# Shaping a nanobody against a cyanobacterial acyl carrier protein

A serine at the start of a helix marks this site on an acyl carrier protein from Cyanobacteriota, offering hydrogen bonds amid largely hydrophobic neighbours. All structures and outcomes here are computed rather than measured, so experiments might tell a different story.

Target sequence: MQLTESQIEATIIDILKDMTQDWDLDLNEKISPETQIVEDLSFASVDIIHLIVSIEEHYKQKLGFQELVMRNGRYIDDITVNEFVEFVSAKLNGIS

Starting nanobody: QVQLQESGGGLVQPGGSLRLSCAASGGDFGNSIMSWVRQAPGEGREWVSSIFSDYSVVFYADSVKGRFTIARDNVKNTLYLLMDSLKSDDTAVYYCAKQEDFFGGGEFEHWGQGTQVTVSS

Modelled complex:
């Protein structure tokens, strides 16, 4: 499968917008590649897992997200939209 | 008040298997993130595995991936760790732990008393 990062970014941002549409976020909040999932969108762990599952259901495959959200046996404190996009692109296009 | 009680530890030979259990009472087991954490003598605590309630998503430390399996039974409020192909490096006290959030600085809020696993010939 060959998908561009722009297509993947658009998909991830659409999922994030759907997940947060009923949240009480600042009206100036704009989701962009630099958006931090925890700090800017107030995601808890359950929300990050929900995002992962939604991405995998969209693309119909497991993408090994543990590699993205854990480093050295520890969960990371935060992650950006662009980091999700780069990871998904690598996994879908065969660049592990 | 949340209480966690581990069991199932013991002495096994390298290559052997054990099943650990953690009985939970008090609080809301079904909506929690449950984890196994181990501590070898003279070392810090090492996260082993976690299981998330809502999607049956499981994560494993690289040192145990492919050999250990985490599972939960929400009817019995019990967490399990099935350990296969045990190595001497797996020798440790194993704790179950309950927490609400891992990302963004979440802390383990409740711990069991631990069960000793010893892998020795």
């Amino acid at each position: 499968m060959q998908l561009t990062e722009s297509q993947i970014e658009a998909t991830i941002i659409d999922i994030l917008k759907d997940m947060t549409q009923d949240w009480d976020l600042d009206l100036n909040e704009k989701i962009s590649p630099e958006t931090q999932i925890v700090e800017d969108l107030s995601f808890a762990s359950v929300d990050i897992i929900h995002l992962i599952v939604s991405i995998e259901e969209h693309y119909k495959q497991k993408l090994g997200f543990q590699e993205l959200v854990m480093r050295n046996g520890r969960y990371i404190d935060d992650i950006t939209v662009n980091e999700f996009v780069e990871f998904v692109s690598a996994k879908l296009n065969g660049i592990s | 008040q949340v209480q966690l009680q581990e069991s199932g530890g013991g002495l096994v030979q390298p290559g052997g298997s054990l099943r650990l259990s953690c009985a939970a009472s008090g609080g809301d087991f079904g909506n929690s993130i449950m984890s196994w954490v181990r501590q070898a003598p003279g070392e810090g605590r090492e996260w082993v595995s976690s299981i998330f309630s809502d999607y049956s998503v499981v994560f494993y430390a690289d040192s145990v991936k492919g050999r250990f399996t985490i599972a939960r039974d929400n009817v019995k409020n019990t967490l399990y760790l099935l350990m296969d192909s045990l190595k001497s490096d797996d020798t440790a006290v194993y704790y179950c732990a309950k927490q609400e959030d891992f990302f963004g600085g979440g802390e383990f809020e409740h711990w069991g008393q631990g069960t000793q696993v010893t892998v020795s010939s």

Numbering runs sequentially along each chain, not by an antibody scheme. The binder's CDR3 loop meets that serine, target Ser45, through Asp101, Phe102 and Phe103. In CDR2, Phe52 and Val57 rest on target Ile49, Tyr55 on target His50 and Val53, and Phe59 on a patch around target Val69. Framework residues Trp47 and Tyr60 extend the interface.

Each step swaps binder residues in the working design, the best one so far.

## Step 1

What does p.Phe103Leu do in CDR3? It is expected to help, and is kept. Phenylalanine touches target Ser45, Ile48, Val69 and Tyr75; leucine trades Val69 and Tyr75 for Val38 and Ala44. Some hydrogen bonding to Ser45 is lost, but binder Phe102 gains packing against target Ser45, Ile48 and Ile49. The smaller side chain may let its neighbour settle in.

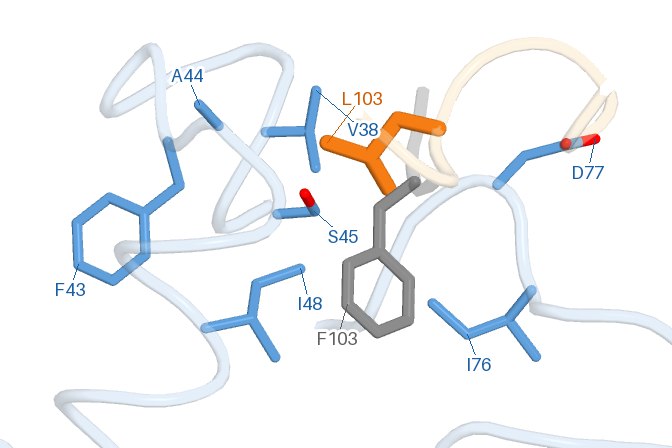
The swap p.Phe103Leu (old side chain gray, new orange), with target residues including Val38, Ser45 and Ile48 in blue. Throughout, dashed lines are the polar contacts of just the one model drawn; the text counts only contacts that most of the models share.

## Step 2

How do p.Phe102Leu and p.Leu103Gln fare together? They rank far worse and are dropped. The model cannot place this binder reliably. Losing a ring and adding a polar amide probably undermines CDR3's hydrophobic fit around target Ile48.

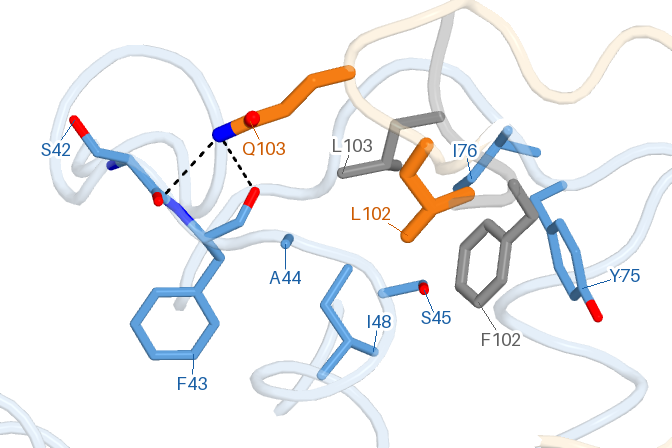
The swaps p.Phe102Leu and p.Leu103Gln near target Ser45, Ile48 and Tyr75.

## Step 3

What follows from p.Gly106Glu, further along CDR3? A predicted loss, so glycine stays. Neither residue steadily touches the target, and the contacts do not explain the result.

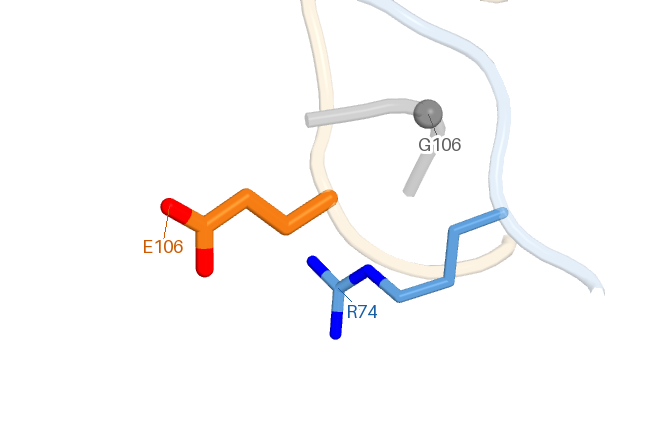
The swap p.Gly106Glu with target Arg74.

## Step 4

What about p.Ser56Gly in CDR2 with p.Phe108Tyr in CDR3? The pair ranks better and joins the working design. Ser56 only grazes target Lys62, and neither new residue makes steady contact. Binder Asp101 now packs against target Ser45 and regains a hydrogen bond to its backbone, while Phe102 leaves target Ile49. The benefit looks indirect and cannot be assigned to either swap.

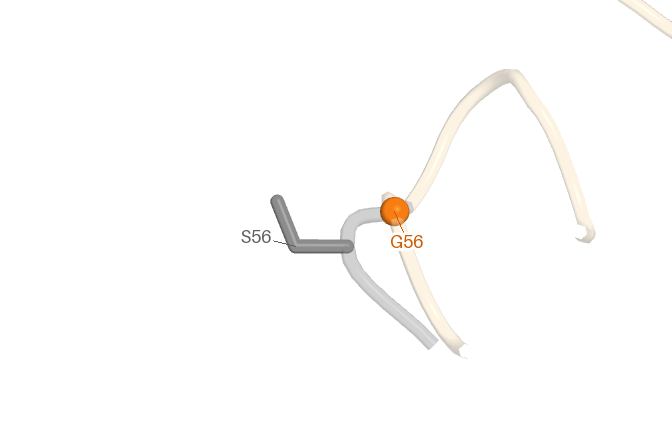
The swap p.Ser56Gly, with no target residue near enough to draw.

## Step 5

How does CDR2 respond to p.Ser50Tyr? With a large predicted loss, so serine stays. It brushes target Tyr75, whereas the variant has no dependable placement. There may be too little room for a ring.

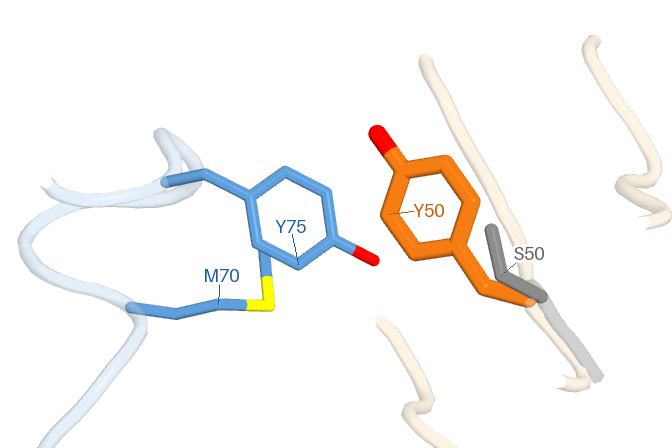
The p.Ser50Tyr variant laid onto the earlier pose, beside target Met70 and Tyr75.

## Step 6

What comes of p.Phe52Ile in CDR2? It is expected to hurt badly and is discarded. Isoleucine keeps contact with target Ile49 but loses Tyr75, and binder Asp101 stops packing against target Ser45. The flat ring seems to span this gap better.

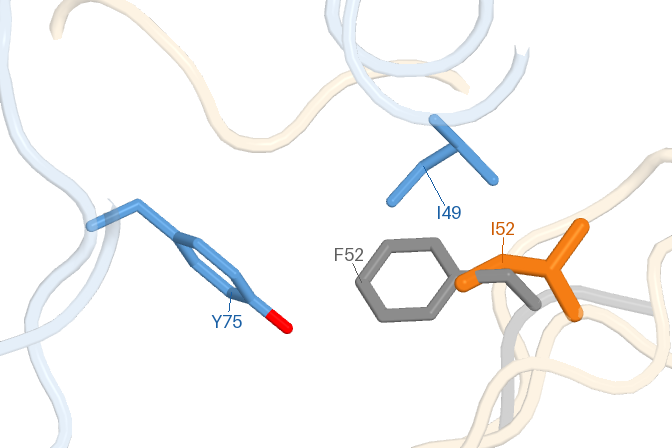
The swap p.Phe52Ile with target Ile49 and Tyr75.

## Step 7

And p.Phe52Val with p.Phe59Arg, both in CDR2? This variant ranks far worse and is set aside. Its binding geometry is uncertain. Both original rings lean on target Tyr75, where a short side chain and a charged one are plausibly poor substitutes.

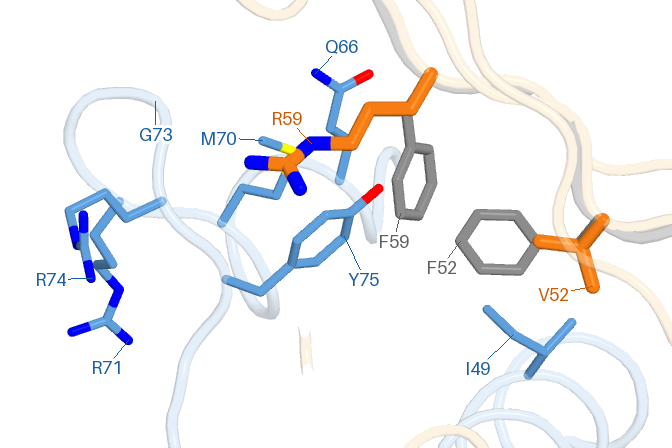
The swaps p.Phe52Val and p.Phe59Arg overlaid on the earlier pose, near target Ile49, Met70 and Tyr75.

## Step 8

Where does p.Phe52Leu land? It is expected to be a weaker binder, so Phe52 remains. Leucine retains target Ile49 and Tyr75, perhaps why it costs less than isoleucine, but binder Asp101 again loses packing against target Ser45. Aromatic shape appears to matter beyond hydrophobicity.

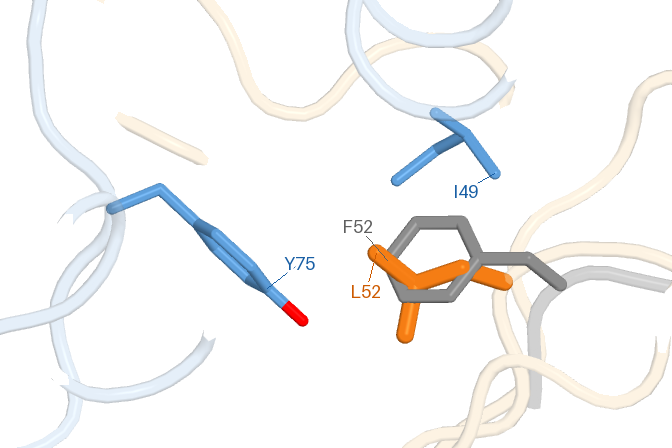
The swap p.Phe52Leu beside target Ile49 and Tyr75.

## Step 9

What happens with p.Phe59Ile and p.Leu103His? A large predicted loss rules them out. Phe59 covers target Gln66, Val69, Met70 and Tyr75, and Leu103 covers target Val38, Ala44 and Ile48. No trustworthy pose emerges; reduced coverage, added polarity or both could be responsible.

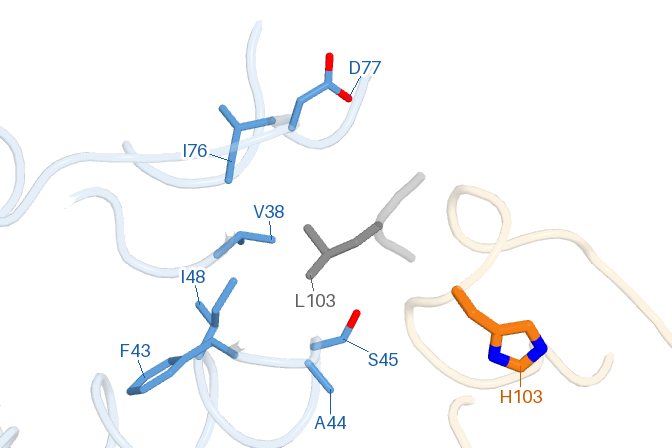
The swap p.Leu103His on the earlier pose, near target Val38, Ala44 and Ile48.

## Step 10

How does p.Ile33Asn in CDR1 combine with p.Phe102Ile? The pair ranks far worse and is dropped. Residue 33 skims target Ser45 either way. Residue 102 loses target Ile48, and Asp101 its packing against target Ser45. The missing ring is a likely cause, though it is not tested alone.

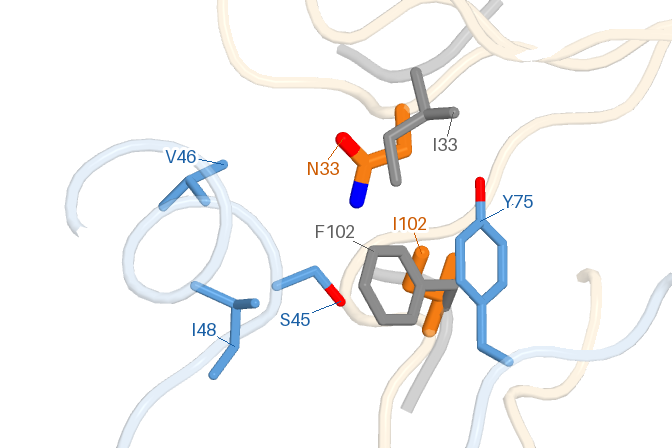
The swaps p.Ile33Asn and p.Phe102Ile with target Ser45, Val46, Ile48 and Tyr75.

## Step 11

What if p.Phe102Leu and p.Leu103Tyr move the ring along by one position? The result is expected to be a much weaker binder and is not kept. Both positions lose target Ile48 and their backbone hydrogen bonds to target Ser45, suggesting that the order of the side chains matters.

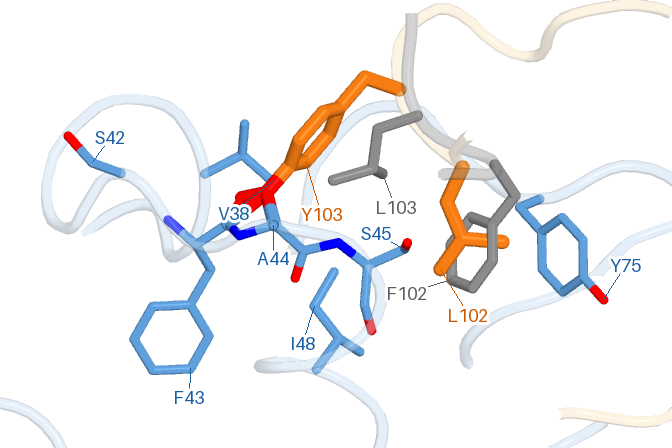
The swaps p.Phe102Leu and p.Leu103Tyr near target Val38, Ser45 and Ile48.

## Step 12

What does the CDR2 charge reversal p.Asp54Lys bring? A predicted gain, carried forward. Aspartate has no steady contact, while lysine grazes target Val46; binder Phe59 slips off target Met70. Positive charge may suit this acidic target, but no salt bridge appears.

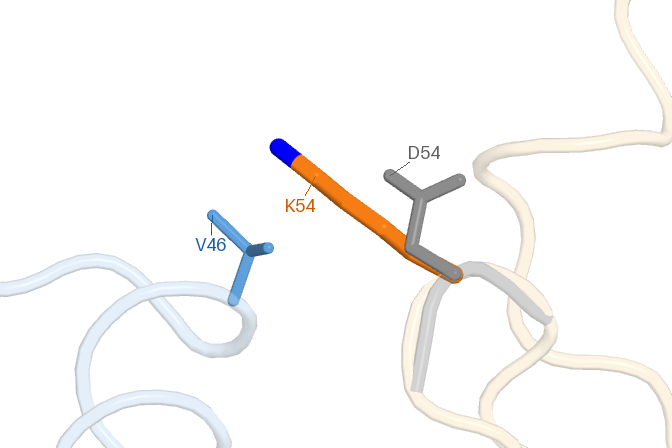
The swap p.Asp54Lys beside target Val46.

## Step 13

How do p.Ser53Val in CDR2 and p.Gly104Lys in CDR3 perform? They rank better and enter the working design. Neither position holds the target steadily, before or after. Binder Leu103 exchanges a backbone hydrogen bond to target Ser45 for packing, which hardly explains the gain.

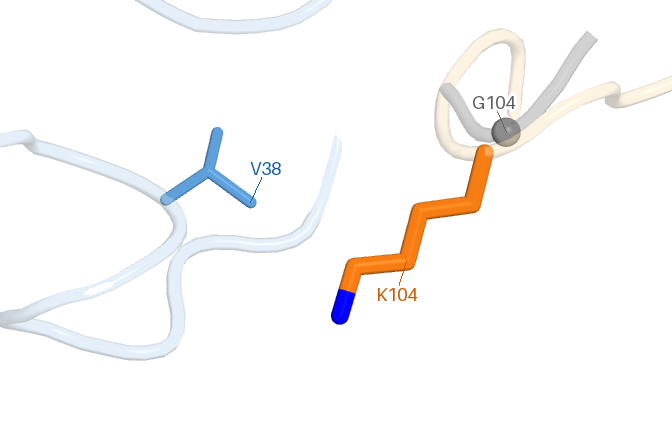
The swap p.Gly104Lys with target Val38.

## Step 14

What is the effect of p.Phe59Lys? It is expected to hurt greatly, so Phe59 stays. The variant cannot be positioned with confidence. A flexible, charged chain probably cannot replace a ring against target Val69, Met70 and Tyr75.

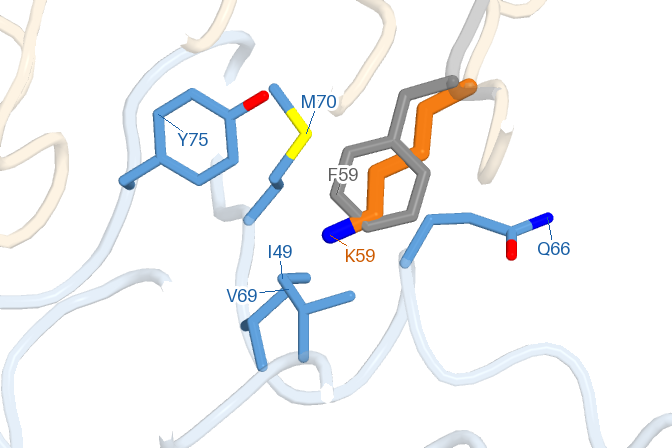
The swap p.Phe59Lys near target Gln66, Val69, Met70 and Tyr75.

## Step 15

What about p.Gly30Ala in CDR1 with p.Leu103Phe? They rank worse and are discarded. Residue 30 makes no steady contact in either form. Phe103 keeps leucine's partners and adds target Asp77, so wider contact need not help. This agrees with step 1, though alanine may contribute.

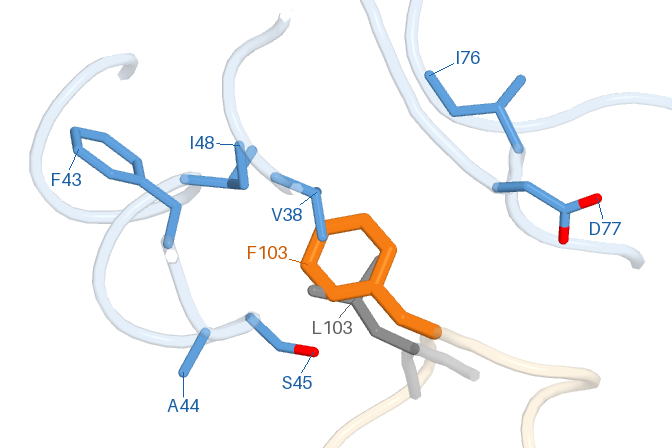
The swap p.Leu103Phe with target Val38, Ile48 and Asp77.

## Step 16

How does CDR3 take p.Asp101Asn with p.Phe102Ile? The predicted loss is large, and neither is kept. Asparagine preserves the hydrogen bonds to target Ser45 but lacks the charge, and its packing shifts to target Ala44. Ile102 again misses target Ile48. Either change could matter.

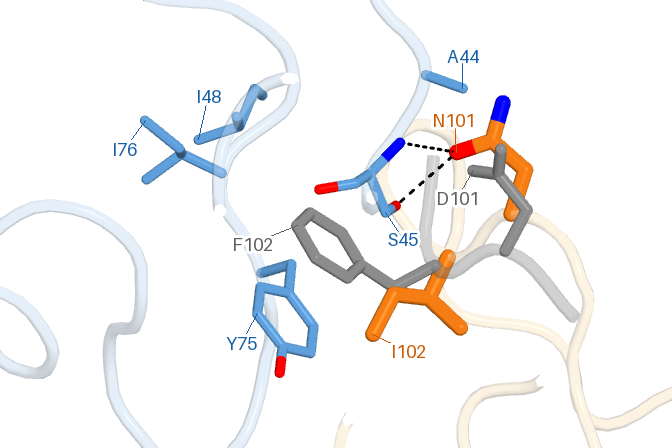
The swaps p.Asp101Asn and p.Phe102Ile near target Ala44, Ser45 and Ile48.

## Step 17

What do p.Phe52Trp and p.Leu103Asp yield? A design that ranks far worse and is dropped. It has no reliable pose. Tryptophan may crowd target Ile49 and Tyr75, while aspartate would put a charge where leucine meets target Val38 and Ile48.

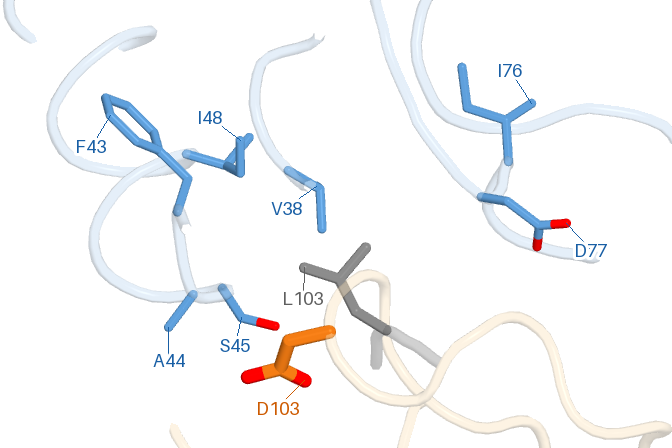
The swap p.Leu103Asp with target Val38, Ala44 and Ile48.

## The final design

The best design comes from step 13 and carries p.Ser53Val, p.Asp54Lys, p.Ser56Gly, p.Phe103Leu, p.Gly104Lys and p.Phe108Tyr. It ranks far better than the start, with a confidently predicted interface.

Final sequence: QVQLQESGGGLVQPGGSLRLSCAASGGDFGNSIMSWVRQAPGEGREWVSSIFVKYGVVFYADSVKGRFTIARDNVKNTLYLLMDSLKSDDTAVYYCAKQEDFLKGGEYEHWGQGTQVTVSS

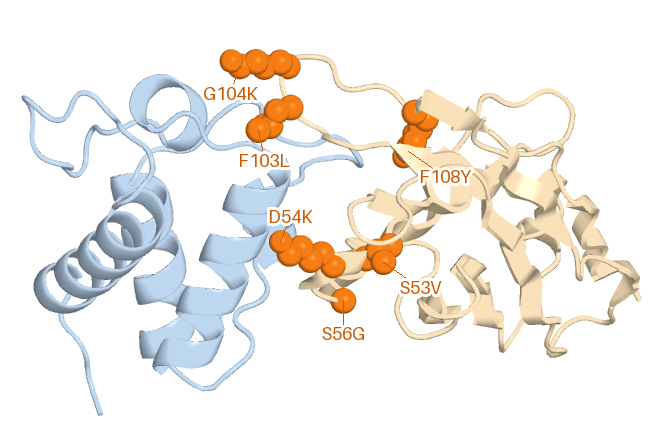
The final complex, target pale blue and binder pale orange, with side chains changed from the start as orange spheres.

## What this target wants

The predictions favor a CDR3 that hydrogen-bonds to target Ser45 through Asp101 and the Phe102 backbone, while Phe102 and Leu103 cover target Ile48. Leucine is preferred to phenylalanine at 103; the evidence for 101 and 102 comes only from paired swaps. In CDR2, they favor phenylalanine at 52 and 59, against the hydrophobic surface around target Tyr75, and a small residue at 50.

The periphery allows more change, including lysine at binder position 54. Avoid glutamate at 106, bulk at 50, polar or charged side chains at 59 and 103, and aliphatic replacements for the rings at 52, 59 and 102.